The target was a protein adenylyltransferase from Pseudomonadota.

Target sequence: MDIAKGDTRFCTFPRIEIEANKLFKQLEQQNYFQGLAKPVLIQKIADFYCEVNVIHPFREGNGRTQRIFFEHLLAHCGYGVQWSKINNKEVWIQANIDGFNCRLDGLIAIFEACIITPE

Starting minibinder sequence: MMEEIKKMLKAVEEAINNNPKLSEEDKKYLIALARGAMAIHIKEMEQGGTESDNRRVYRRFREIYLLYR

Computed backbone of the complex, before any changes:
């Protein structure tokens, strides 16, 4: 699927809002991922993160707000996040690209490293 | 503290909407994330959330505000 590279067929104003509403409704219906074992939670987080990026492909400057959102979600699940465990921006970017190709291994590994039990 | 968090969210939305560096697509996306975070917090407080949770959420919304003001 070709996404948002100057091609307008997938990323218009009405579509972004519609798709975001669907995605957050699905999150609500899954009880915001509460009560999941950590390995299952990591898989759900990686998948959800990828779906968020499908709605609006990665652009420089949006990353901190995305990270803050996931900090909220994970705190609600009883976990913290140490983004400093992501030690290579190129690895992070490649994991996101792989996610667009339905390959979550990179994102799962990153979230395994940075999702922690709070002290 | 909930009223302060609601006021901060409104400030976040205004800051995003008024930011000349953001495309309209960026604005819609960022506001959806902020509103999603608020929905999570509302659920948390319904389930017996604490003032520590309120302070954490307020600080995070303030951080978003500072990114875009």
């Amino acid at each position: 699927m070709d996404i948002a590279k100057g091609d307008t067929r997938f990323c218009t104003f009405p579509r972004i809002e519609i798709e975001a509403n669907k995605l957050f409704k699905q999150l609500e219906q899954q009880n915001y991922f509460q009560g999941l074992a950590k390995p299952v939670l990591i898989q759900k987080i990686a998948d959800f993160y990828c779906e968020v990026n499908v709605i609006h492909p990665f652009r420089e400057g949006n990353g901190r707000t995305q990270r803050i959102f996931f900090e909220h979600l994970l705190a609600h699940c009883g976990y913290g996040v140490q983004w400093s465990k992501i030690n290579n921006k190129e690895v992070w970017i490649q994991a996101n690209i792989d996610g667009f190709n339905c390959r979550l291994d990179g994102l799962i590994a990153i979230f395994e490293a940075c999702i922690i039990t709070p002290e | 503290m909930m009223e302060e968090i609601k006021k901060m969210l409104k400030a976040v939305e205004e800051a995003i909407n008024n930011n000349p560096k953001l495309s309209e697509e960026d604005k819609k996306y960022l506001i959806a994330l902020a509103r999603g975070a608020m929905a999570i917090h509302i659920k948390e407080m319904e389930q017996g959330g604490t003032e520590s949770d309120n302070r954490r959420v307020y600080r995070r919304f303030r951080e978003i505000y500072l990114l875009y003001r």

All structures and outcomes described here were computed, and none rests on a binding measurement.

## Variant 1: E24M+E44N

In the binder's second helix, E24 rested against target F13 and E44 grazed target H76. With both mutations, recognition of the target was predicted to deteriorate. M24 found no consistent partner, N44 remained marginal to H76, and contacts from the third helix to target T65 and I68 lapsed. Neither mutation was tested alone, and the parent sequence was kept.

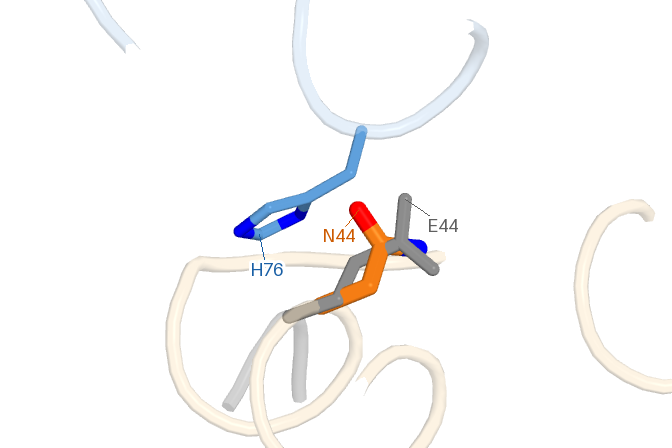
E44N near target H76, with the old side chain in gray, the new one in orange and target residues in blue. Dashes in these pictures mark polar contacts in a single prediction; the discussion ignores those that don't recur across predictions.

## Variant 2: G36I

Binder G36, in the second helix, lay just within reach of target F24 and F69. The variant was set aside, with far worse predicted binding. No reliable binding arrangement emerged, suggesting that a branched side chain could not fit so close to these rings.

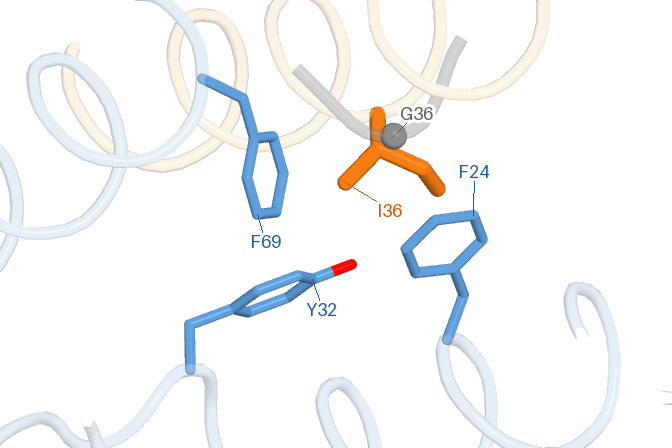
G36I with target F24, Y32 and F69.

## Variant 3: I40K

Binder I40 sat among target Y32, F69, L73 and H76. Once lysine replaced it, the binder was expected to bind far more loosely. It moved to a different position, where K40 formed a salt bridge with target D98. The original, largely hydrophobic patch probably could not accommodate a charge.

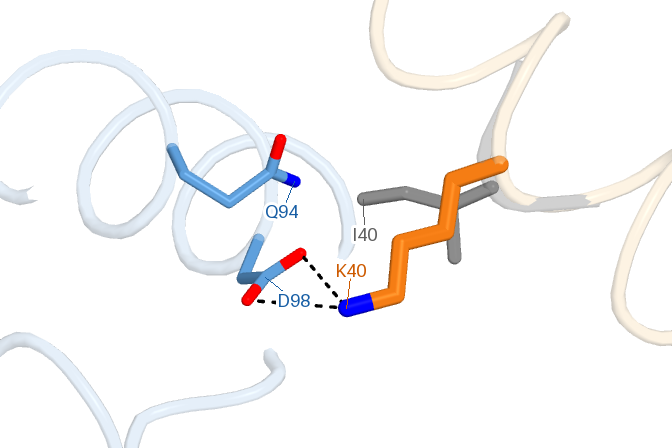
I40K with target Q94 and D98, the old binder superimposed on the new pose.

## Variant 4: L30N+L33Y

Binder L30 contacted target N62 and T65, while L33 contacted target T65, Q66 and F69. With both leucines replaced, predicted binding was much worse. N30 hydrogen-bonded to T65, and Y33 hydrogen-bonded to Q66 and reached further, to target F24, V52 and F70. The added contacts did not explain the loss, although crowding by the tyrosine or removal of nonpolar surface at position 30 may have contributed.

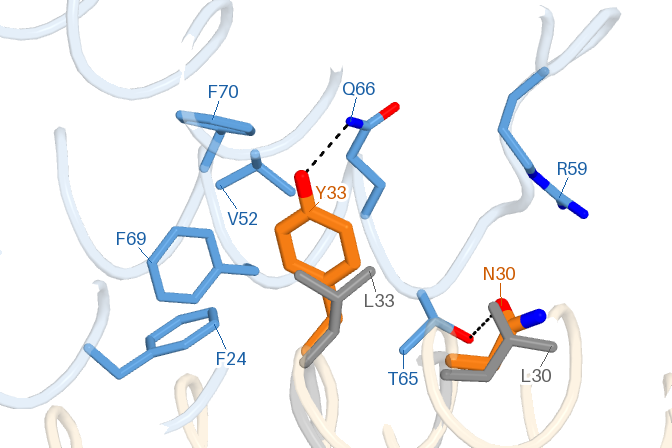
L30N+L33Y with target F24, V52, R59, T65, Q66, F69 and F70.

## Variant 5: E25T+G36L

Binder E25 lay against target F13 and I16, and G36 was close to target F24 and F69. The modelled complex was likely far looser than that of the parent sequence. T25 retained only I16. L36 met both rings, but binder L33 lost target Q66 and binder A37 lost target H72. Together with G36I, this suggested that bulk at position 36 displaced its neighbors, though E25T may have shared responsibility.

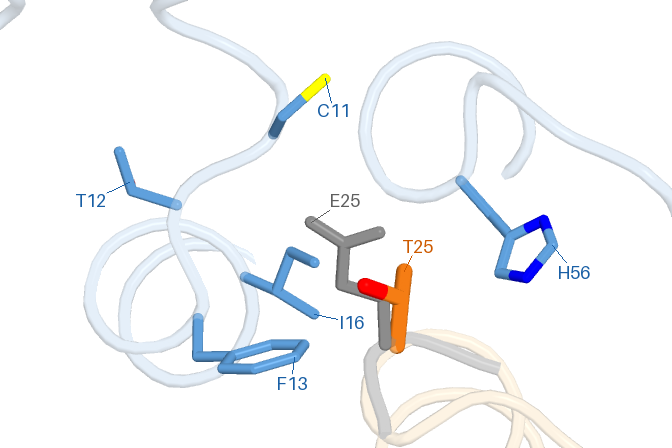
E25T with target C11, T12, F13, I16 and H56.

## Variant 6: L30Y+Q47N

Binder L30 touched target N62 and T65, and Q47 hydrogen-bonded to target Q34. The pair made essentially no difference to predicted binding and was not retained. Y30 contacted target R59 and T65 and hydrogen-bonded to the target backbone at E60 and N62. The shorter N47 hardly reached Q34, and binder D26 lost its salt bridge to R59, so gains and losses may have cancelled.

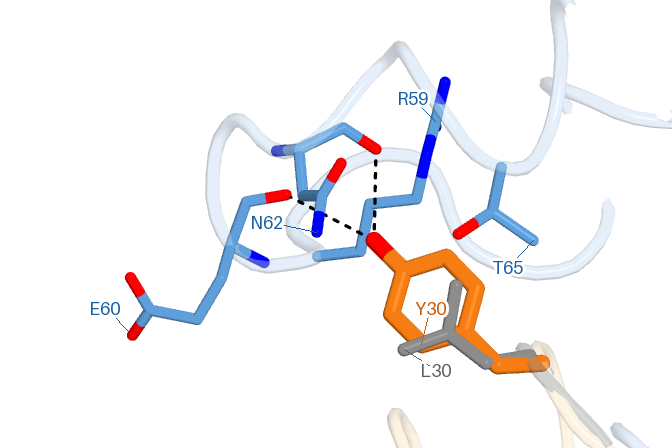
L30Y with target R59, E60, N62 and T65.

## Variant 7: Q47Y

This mutation replaced the binder glutamine that hydrogen-bonded to target Q34. Target recognition was predicted to decline. Y47 made no lasting contact, and binder K43 lost target H76. A flexible amide apparently suited this polar loop better than a bulky ring.

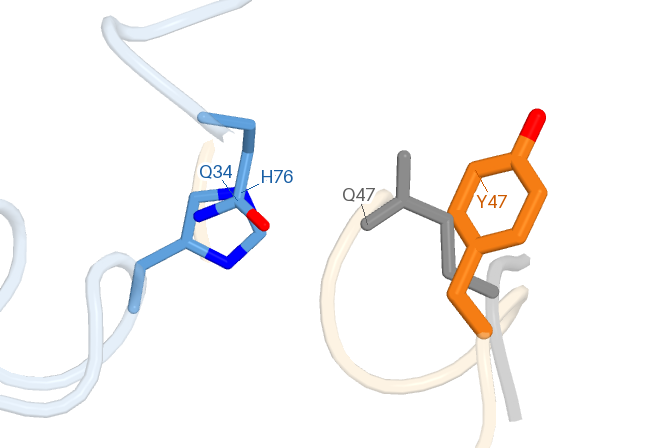
Q47Y with target Q34 and H76.

## Variant 8: E44T

Binder E44 had only a glancing contact with target H76. The variant was predicted to bind better and became the parent sequence. T44 hydrogen-bonded to H76, while binder A37 gained target F69 and binder I40 gained target H72. The short hydroxyl side chain seemed well placed for the histidine, outweighing lost contacts with target F13.

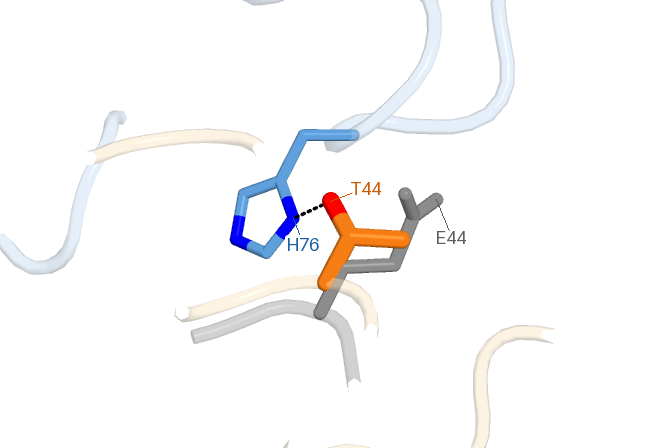
E44T with target H76.

## Variant 9: R60V+E63R

In the binder's third helix, R60 lay against target I68 and H72 and formed a salt bridge with target E71, while E63 paired with target R64. With both mutations adopted, the binder was expected to bind more tightly, and they were carried forward. V60 preserved the I68 and H72 contacts, and R63 took over the E71 salt bridge while also touching I68. Position 63 may have offered arginine a better approach, but the mutations were not separated.

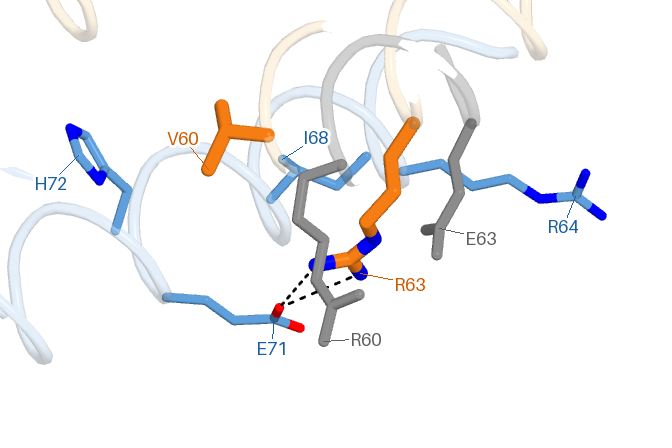
R60V+E63R with target R64, I68, E71 and H72.

## Variant 10: Y29F+A37I

Binder Y29 contacted target V52, H56 and N62 and hydrogen-bonded to target Q66. The backbone of binder A37 hydrogen-bonded to target H72. With these mutations in place, predicted binding was about the same, and the parent sequence stood. F29 kept V52 and H56, and I37 met target F69 and H72. Binder V60, however, lost target I68 and H72, possibly offsetting the added packing.

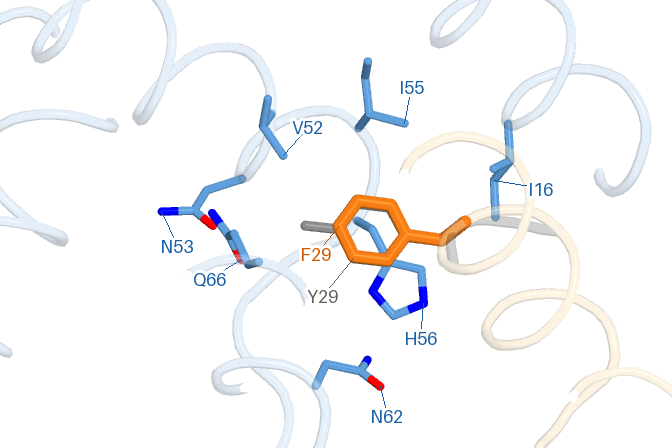
Y29F with target I16, V52, N53, I55, H56, N62 and Q66.

## Variant 11: Y29F

Here the only change was removal of the binder Y29 hydroxyl, which had bonded to target Q66. The modelled complex was likely about as tight as before, and the mutation was not kept. F29 nestled against target I16 and V52, suggesting that the ring could manage without the hydrogen bond.

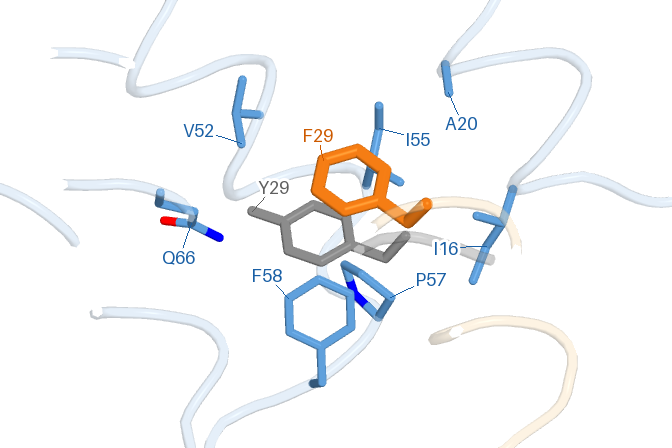
Y29F with target I16, A20, V52, I55, P57, F58 and Q66.

## Variant 12: R56H+R63Q

Binder R56 touched target A75, and R63 engaged target I68 and E71. The consequence was a loss in predicted binding. H56 of the binder hydrogen-bonded to target H72, but Q63 only brushed I68. The missing E71 salt bridge was a plausible cause.

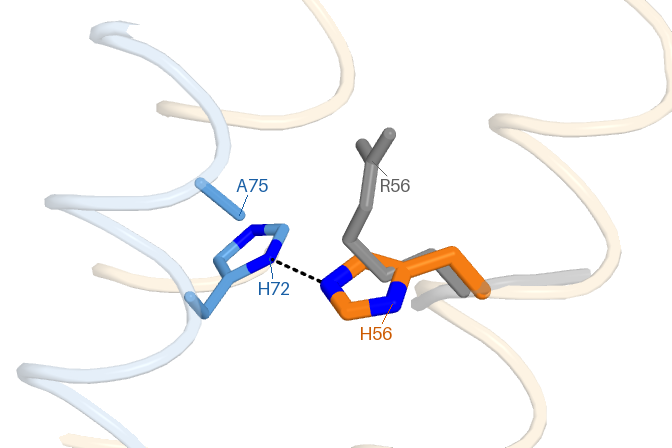
R56H with target H72 and A75.

## Variant 13: H41N+R63N

Binder H41 skimmed target H72, while R63 lay along target I68 and paired with target E71. Recognition was predicted to weaken. N41 remained peripheral, and N63 lost the salt bridge and most contact with I68. As in the preceding variant, a neutral amide appeared to be a poor substitute for the long, charged arginine, although neither variant isolated that change.

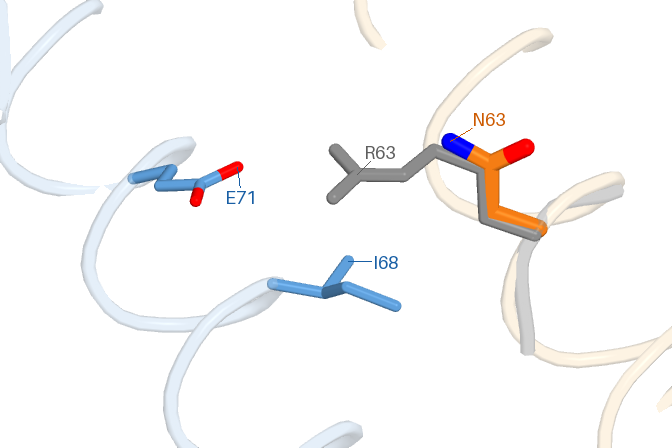
R63N with target I68 and E71.

## Variant 14: A37I+V60H

Binder A37 made a backbone hydrogen bond to target H72, and V60 contacted target I68 and H72. Predicted binding improved, and this variant became the parent sequence. I37 fitted against target I68, F69 and H72. H60 kept the valine's partners, reached target E71 and hydrogen-bonded to H72. The new residues may have acted together around H72, since A37I had brought no net gain beside V60 in variant 10.

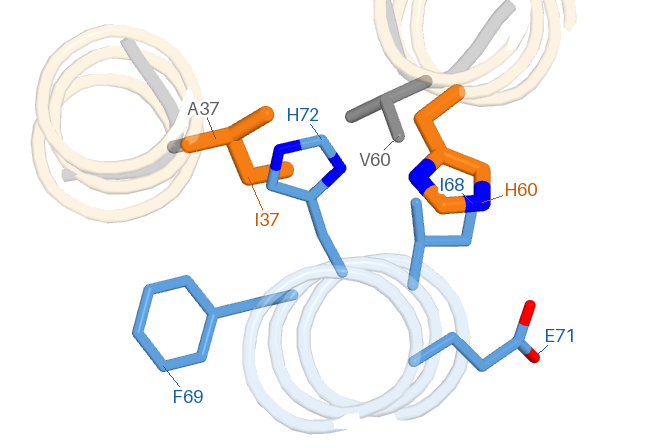
A37I+V60H with target I68, F69, E71 and H72.

## Variant 15: H60S+I64W

Binder H60 spanned target I68, E71 and H72, and I64 rested on target T65 and I68. With these substitutions, the binder was expected to bind more loosely. S60 still hydrogen-bonded to H72 but lost I68 and E71. W64 gained no new partners, and binder R63 lost I68. The hydrogen bond alone was perhaps insufficient, or the tryptophan crowded its neighbors.

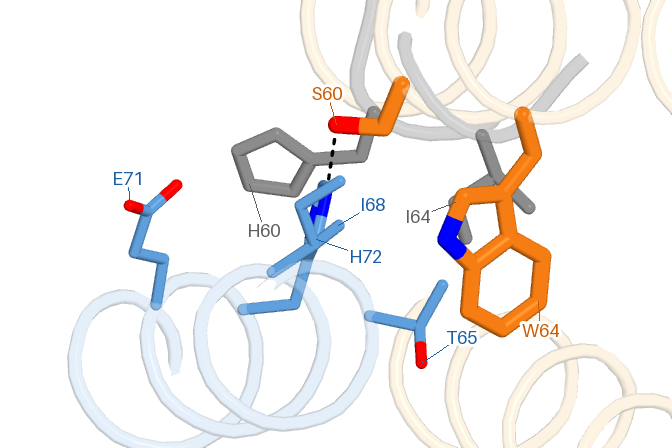
H60S+I64W with target T65, I68, E71 and H72.

## Variant 16: A39S+I40D

Binder A39 lightly touched target Y32, and I40 was surrounded by target Y32, F69, H72, L73 and H76. Predicted binding was far worse. The binder relocated, leaving S39 without a regular partner and placing D40 by target I97, D98, N101 and R103. The parallel with I40K suggested that charge of either sign at position 40 disrupted the original interface.

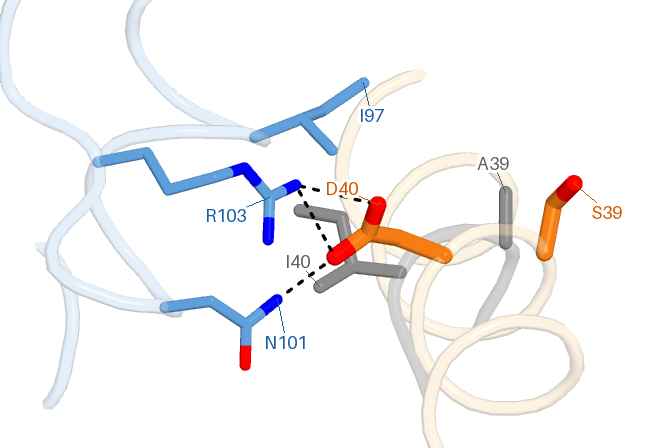
A39S+I40D with target I97, N101 and R103, the old binder superimposed on the new pose.

## Final sequence and target preferences

The best design was variant 14, carrying A37I+E44T+R60H+E63R relative to the start. It was predicted to bind far better than the starting sequence, with a confidently modelled interface.

Final sequence: MMEEIKKMLKAVEEAINNNPKLSEEDKKYLIALARGIMAIHIKTMEQGGTESDNRRVYRHFRRIYLLYR

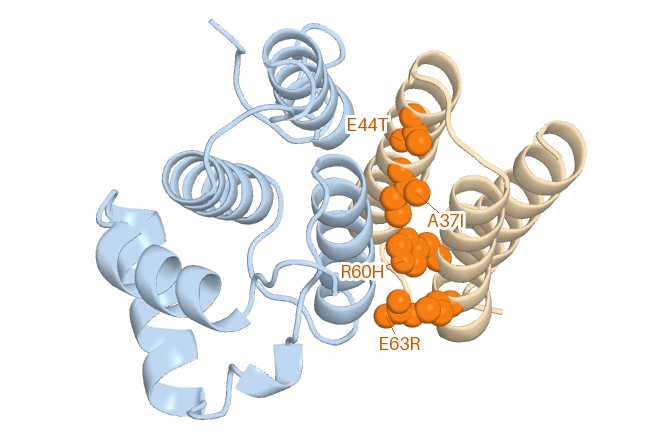
The final complex, with the target in pale blue, the binder in pale orange and side chains that differ from the start as orange spheres.

The predictions favored a hydrophobic core against the target helix bearing T65, I68, F69 and H72, supplied by binder L33, I37, I40 and I64, with glycine leaving room at position 36. Either aromatic residue tested at binder position 29 suited the site near target V52.

Around this core, they favored polar side chains matched to their partners: threonine at binder position 44 for target H76, glutamine at 47 for target Q34, histidine at 60 for target H72 (alongside binder I37), and arginine at 63 for target E71. Binder D26 hydrogen-bonded to target H56 and N62 but was never varied.

The predictions argued most strongly against charge at binder position 40 and bulk at 36. Tyrosine at 47 was also disfavored, as were, in paired mutations only, large rings at 33 or 64 and neutral amides at 63.